Substitutions in a nanobody designed against an antibiotic biosynthesis monooxygenase

The target is an antibiotic biosynthesis monooxygenase from Actinomycetota. The site addressed by the binder, a 117-residue nanobody, spans a helical surface and neighboring strands and loops.

Target sequence: MSQIAVVAKLVAAEGKREELRERLTEHFSRVEQEEGTLVFSWQVDFRDPDAFWAYEVYANREALAAHAEWAAAAVEEMAGLLASPPEVSFCRPMMAKGLPE

Starting binder sequence: QVQLVESGGGLVQPGGSLRLSCAASRSYFYLADLGWYRQAPGKERESVASHSTGGRTNYADSVKGRFTISRDNAKNTVYLQMNSLKPEDTAVYYCTTRLVWEDELSWGQGTQVTVSS

This is the structural model for those sequences.
Amino acid sequence: MSQIAVVAKLVAAEGKREELRERLTEHFSRVEQEEGTLVFSWQVDFRDPDAFWAYEVYANREALAAHAEWAAAAVEEMAGLLASPPEVSFCRPMMAKGLPE
Amino acid sequence: QVQLVESGGGLVQPGGSLRLSCAASRSYFYLADLGWYRQAPGKERESVASHSTGGRTNYADSVKGRFTISRDNAKNTVYLQMNSLKPEDTAVYYCTTRLVWEDELSWGQGTQVTVSS
């Protein structure tokens, strides 16, 4: 039971969509440096252009914790760009195709 | 072992306010779901407020609008601001934590809140 999956949704506050997109793009370069982050993908919701979804997979608890330490602070700093607190679910992977082994 | 230490309880008149604090000795506090429970004499322990890792909060109907849960990850501390206190709020208040990958809550020892004229 090592890998941890995360599904998150951030919704931009009115008028803040582009600024939020820019901040998420800036943070992504840091994500790309993280060896323990196996999957990280931002997506825009088909129905709500202010809604941004993340699908994430971490190699283990330590990898998740290393990411979350700075990411939690980053979300706090972005609070003014969000319509509401992020929706975040932490999951145990059950079965998958396309994940690193 | 996780140690949770509540403080800020006491005796207060109806309509008064108290702020409870709970300091946690635990790694990865920023990945913990946090909560406050209470137990009045002769009653079952009940959830009062919760604060998810992602920032969502939930409240028992009986305290909505009067109580506010908050967290300070830098200090490993969760708070409960209790305003407009009523005699019905008299109980022992317990803080809880649970990391996102843990099955069971960790509990503090509790702090007494008494609302009486």

All structures and binding outcomes are computational predictions, not laboratory measurements. Residues are numbered sequentially along each chain, not by an antibody scheme, and belong to the binder unless marked as the target's. The starting design is the initial running best, and each variant is built on the running best at that point.

Predicted binding of the target deteriorates after T53S in CDR2. T53 rests against F90 on a target strand, whereas the variant cannot be placed reliably. Serine keeps the hydroxyl but lacks the methyl group, which may supply useful contact with the aromatic ring.

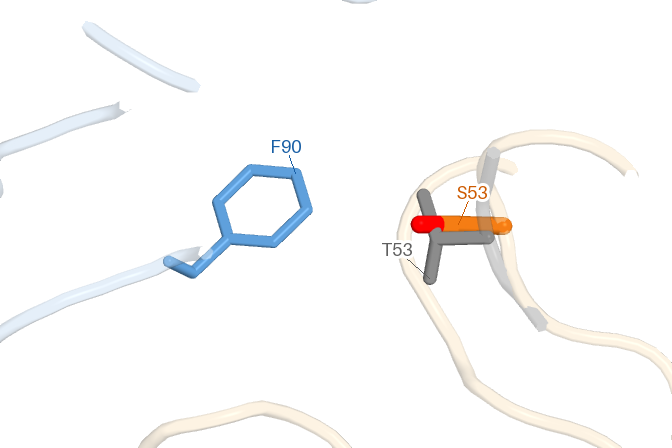
T53S is overlaid on the earlier pose beside target F90, with the old side chain in gray, the new in orange and the target in blue. Throughout, dashed lines are the polar contacts of just the one model drawn; the text counts only contacts that most of the models share.

Relative to the running best, L31Y in CDR1 and V100Y in CDR3 make the nanobody a much poorer predicted binder. L31 lies against target L64, A65, A68 and F90, and V100 also meets target F90. The variant has no dependable binding geometry. Two tyrosines may crowd this nonpolar patch, although their effects cannot be separated.

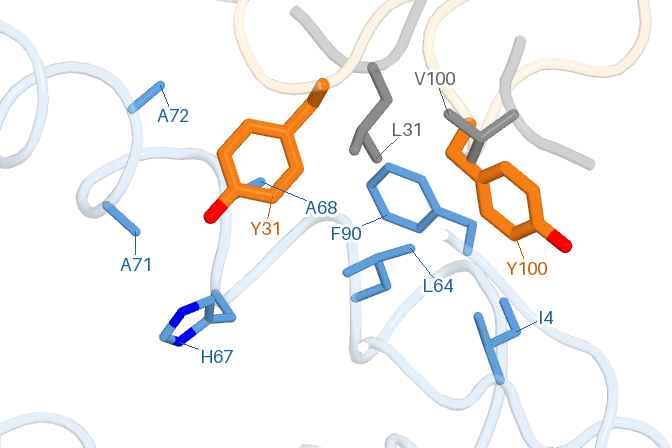
L31Y and V100Y are shown among target residues including I4, L64, A68 and F90.

For G55P with R56K in CDR2, the computed effect on binding is unfavorable. G55 only grazes target P85, while R56 forms a salt bridge with target E87. The new contacts are uncertain. Lysine preserves the charge, so the cost may lie in losing arginine's hydrogen-bonding geometry or in proline's restriction of the backbone.

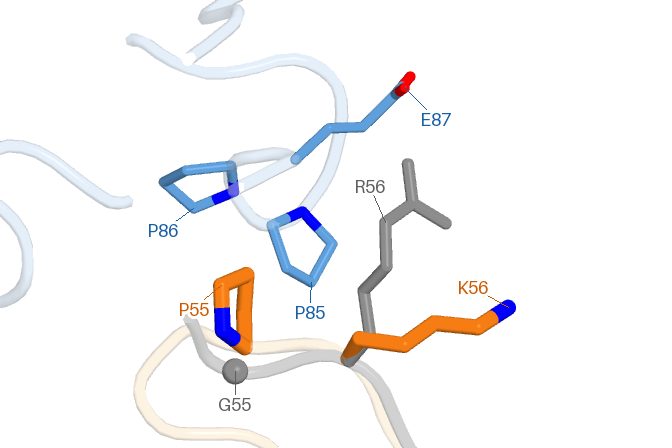
G55P and R56K are overlaid on the earlier pose near target P85, P86 and E87.

With Y30I in CDR1, modelled engagement with the target likely intensifies. Y30 contacts target A65, A68 and E69 and hydrogen-bonds to the backbone of that A65. I30 retains only target A68 and E69, and W101 loses contact with target L64. These losses do not explain the gain, though a compact aliphatic side chain may suit the alanine-rich helix. This variant becomes the running best.

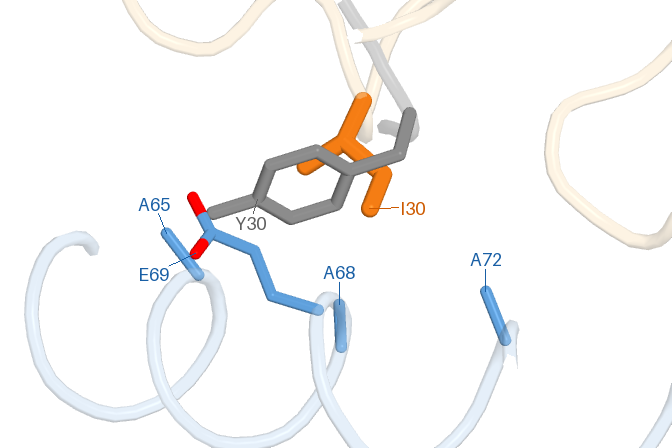
Y30I is shown with target A65, A68, E69 and A72.

Predicted binding improves after Y28F in CDR1 together with G54I and R56H in CDR2. F28 keeps the tyrosine's contacts with target R61 and A65 and adds target E62. Where G54 only skims the surface, I54 sits against target V88 and F90. H56 gives up arginine's salt bridge with target E87 and its hydrogen bond to the target P85 backbone, instead resting on that proline and bonding to the target P86 backbone. L31 loses target A68 and F90. Covering the hydrophobic strand residues plausibly helps, but no substitution is isolated. All three are carried forward.

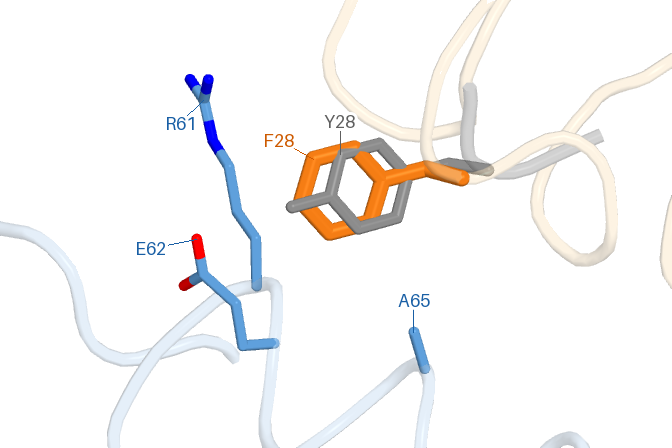
Y28F is shown with target R61, E62 and A65.

Relative to the running best, F28K, L31G and I54E yield a far poorer predicted binder. F28 and L31 cover the target helix and I54 covers target V88 and F90, but no reliable arrangement emerges for their replacements. Exchanging hydrophobic side chains for charges and a glycine probably undermines both parts of the interface.

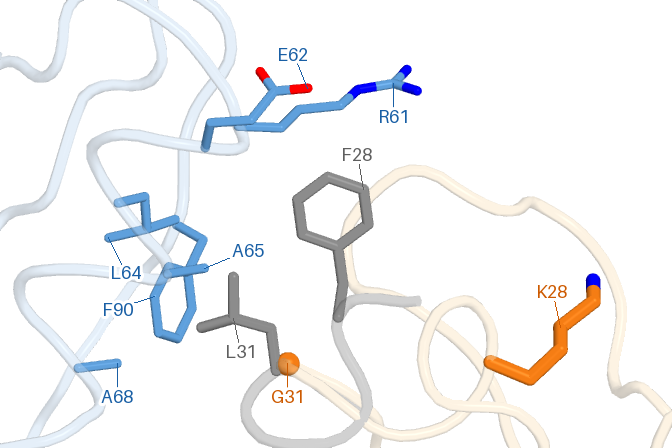
L31G and F28K are overlaid on the earlier pose near target R61, E62, L64 and A65.

For G55A in CDR2 with W101D in CDR3, the computed effect is favorable. Neither residue at position 55 touches the target consistently. D101 keeps tryptophan's contacts with target I4 and R61 and adds a salt bridge to that arginine. L31 and L99 also gain target R61, while contact with target A65 passes from F28 to I30. Charge pairing is a plausible explanation, although A55 could contribute through loop shape. Both substitutions enter the running best.

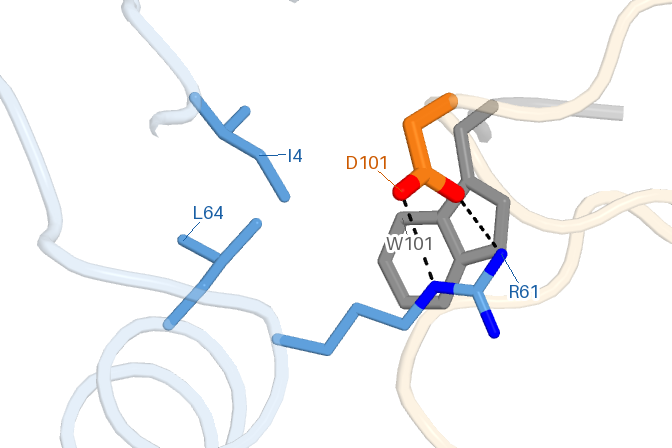
W101D is shown with target I4, R61 and L64.

The F28K variant's modelled engagement likely fades sharply. F28 lies against target R61 and E62, whereas lysine merely brushes target A65. The disturbance spreads, with I30 losing target E69 and both T53 and I54 losing target F90. This single substitution suggests that the ring helps seat both CDR1 and CDR2, and a positive charge near target R61 may add to the cost.

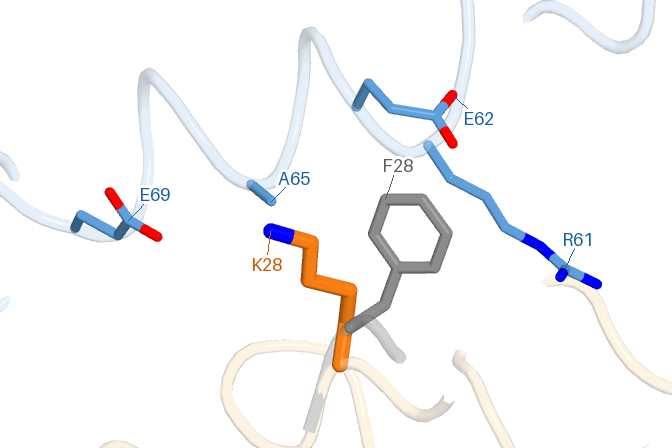
F28K is shown with target R61, E62, A65 and E69.

Predicted binding deteriorates greatly after F28E and D101Q. The ring that meets target R61 and E62 is removed, as is the charge at position 101 that pairs with the arginine. The variant's placement is uncertain, but an acid at position 28 apparently cannot make up for these losses.

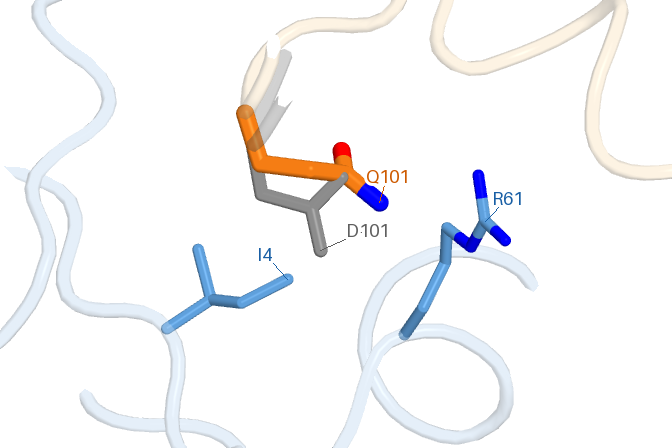
D101Q is shown with target I4 and R61.

Relative to the running best, I30N, I54L and D101S are expected to make a much poorer binder. The original residues contact the target helix, target V88 and F90, and target I4 and R61, respectively, while the new contacts cannot be assigned. Added polarity at position 30, altered branching at 54 and lost charge at 101 could each contribute.

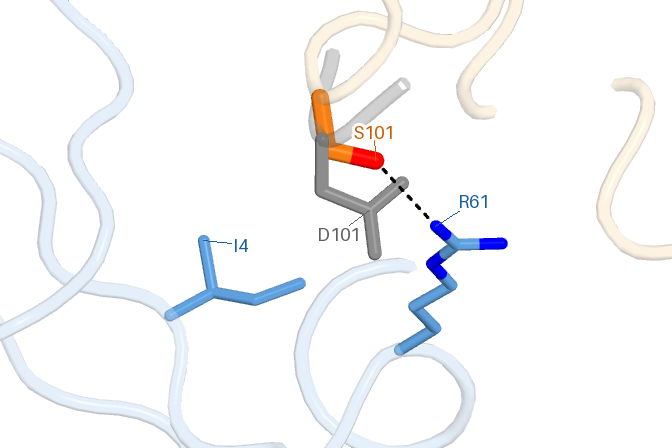
D101S is shown with target I4 and R61.

For F28G with D101W, the computed effect is strongly unfavorable. Glycine gives up the contacts with target R61 and E62 and scarcely reaches target A65. Tryptophan still meets target I4 and R61 but forms no salt bridge. L31 trades target R61 for A68, I30 loses target E69, and T53 loses target F90. Bulk at position 101 seems not to replace the missing ring and charge.

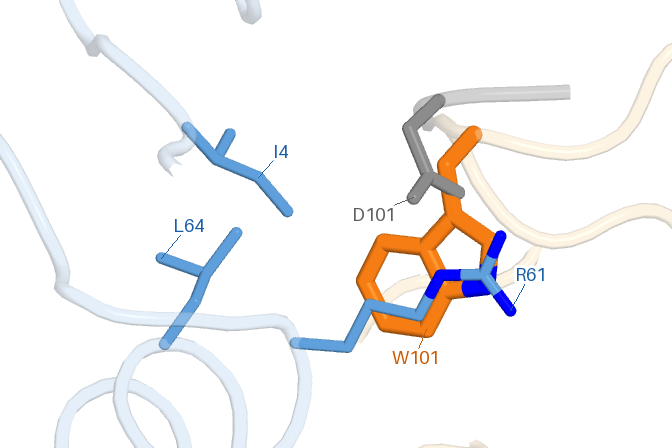
D101W is shown with target I4, R61 and L64.

With F28Y, H56R and D101W, all returns to starting residues, modelled engagement likely fades. Y28 keeps target R61 and E62 and adds A65, and R56 hydrogen-bonds to the backbone of target P85 as well as P86. However, the salt bridge at position 101 disappears, L31 and L99 lose target R61, and I54 loses target F90. The decline is milder than with F28G and D101W, consistent with a benefit from an aromatic residue at position 28.

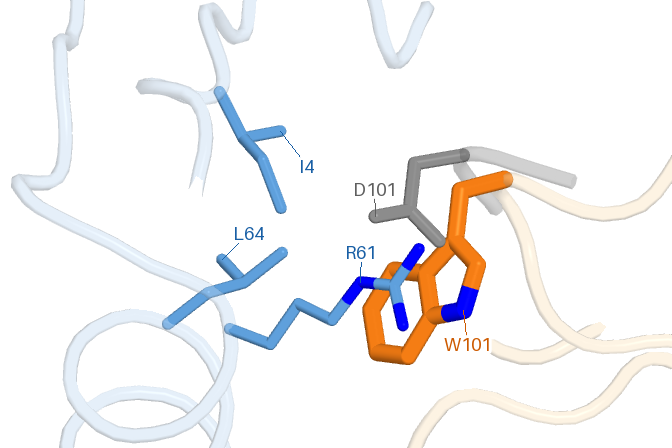
The D101W substitution of this variant is shown with target I4, R61 and L64.

Predicted binding deteriorates markedly after F28P and L31M. Proline leaves target R61 and E62 and only grazes A65, while methionine keeps target L64 and A65 but loses R61. In CDR2, H56 loses its contact with target P85 and its hydrogen bond to target P86, suggesting that changes in CDR1 alter how the whole binder sits.

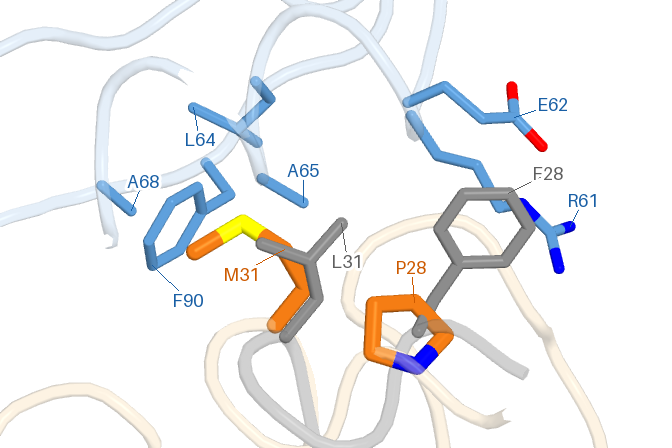
L31M and F28P are shown among target residues including R61, E62, L64 and A65.

Relative to the running best, L31Y and T53S give a far poorer predicted binder. L31 fits against target R61, L64 and A65, and T53 against target F90, but the variant has no well-defined orientation. T53S is already unfavorable alone in the starting design, and the larger decline here may reflect crowding by tyrosine.

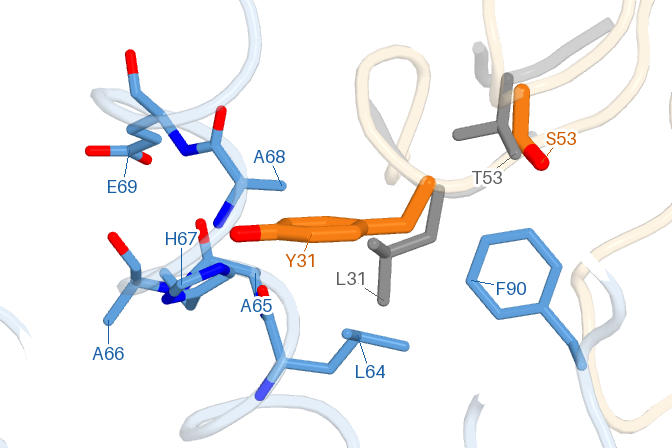
L31Y and T53S are overlaid on the earlier pose near target L64, A65, A68 and F90.

For F28M, L31V and D101N, the computed effect is strongly unfavorable. All three original side chains converge on target R61, and the variant yields no trustworthy contacts. Although these substitutions look conservative, they remove a ring, shorten a nonpolar side chain and neutralize a charge, which together may loosen the fit around that arginine.

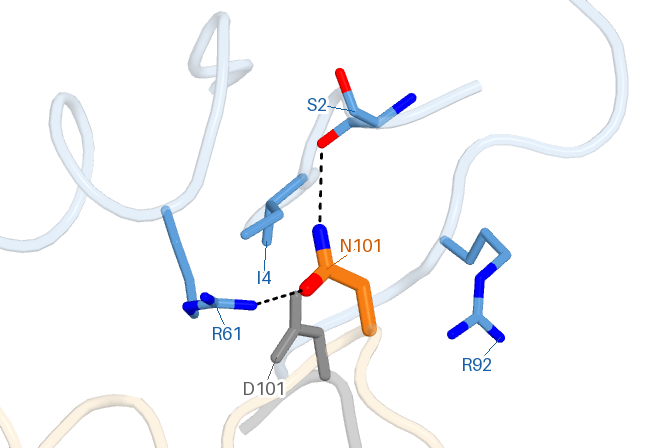
D101N is shown with target S2, I4, R61 and R92.

With F28R and L31M, modelled engagement likely fades substantially. F28 and L31 both touch target R61 and adjacent helix residues, whereas their replacements cannot be located with confidence. Repulsion between R28 and target R61 is possible, as is a poorer fit of the flexible methionine.

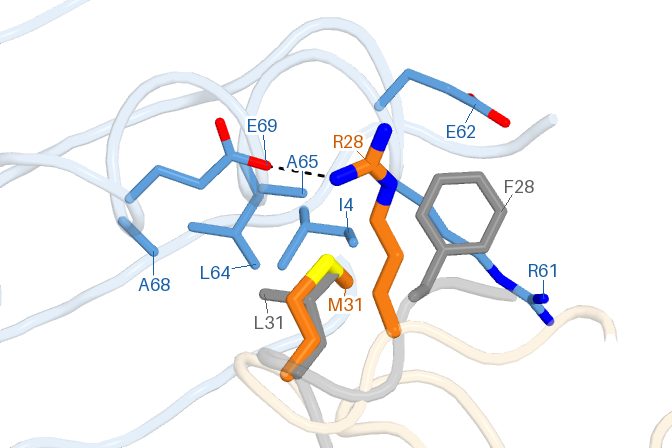
L31M and F28R are shown among target residues including R61, E62, L64 and A65.

Predicted binding deteriorates greatly after F28P alone. Proline retains target R61 and exchanges target E62 for A65, while H56 again loses its interactions with target P85 and P86. The damage therefore does not require L31M, and may arise from losing the aromatic surface, constraining the CDR1 backbone, or both.

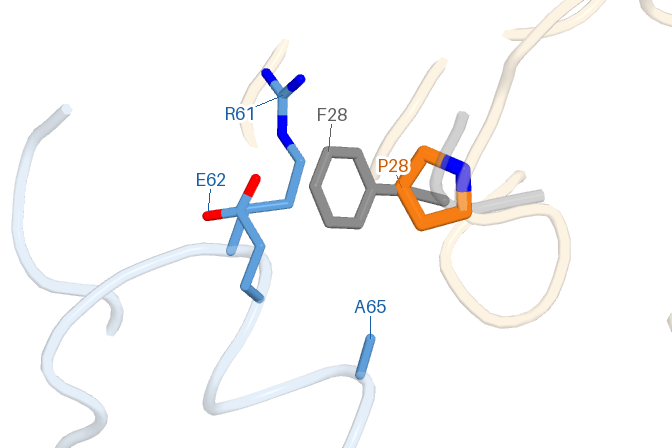
F28P is shown with target R61, E62 and A65.

The best design overall carries Y28F, Y30I, G54I, G55A, R56H and W101D. It is predicted to bind far better than the starting design, and its interface is modelled with confidence.

Final binder sequence: QVQLVESGGGLVQPGGSLRLSCAASRSFFILADLGWYRQAPGKERESVASHSTIAHTNYADSVKGRFTISRDNAKNTVYLQMNSLKPEDTAVYYCTTRLVDEDELSWGQGTQVTVSS

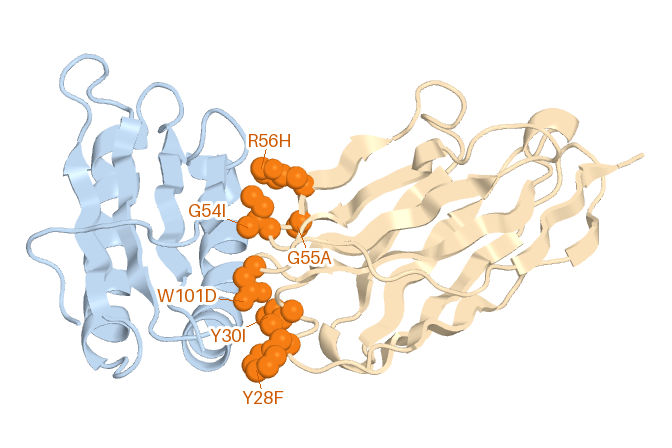
The final complex is shown with the target in pale blue, the binder in pale orange and side chains that differ from the start as orange spheres.

On the target helix, the predictions favor a hydrophobic CDR1, with an aromatic F28 against target R61 and E62, a compact I30 against target A65, A68 and E69, and L31 against target R61, L64 and A65. Single substitutions support the choices at positions 28 and 30, whereas the case for L31 rests on combined changes.

On the target strands, the predictions favor nonpolar cover, with T53, I54 and V100 around target F90 and I54 also reaching target V88. Nearby, H56 rests on target P85 and hydrogen-bonds to the target P86 backbone. The preferred CDR3 offers acids to the target's arginines, pairing D101 with target R61, which L99 also touches, and D103 with target R92. The contributions of I54, A55, H56 and D101 are not isolated, and L99 and D103 are never varied.

The predictions argue most directly against lysine or proline at position 28 and serine at position 53. They also disfavor every tested combination that removes the aromatic ring at position 28, replaces L31 or takes the negative charge from position 101.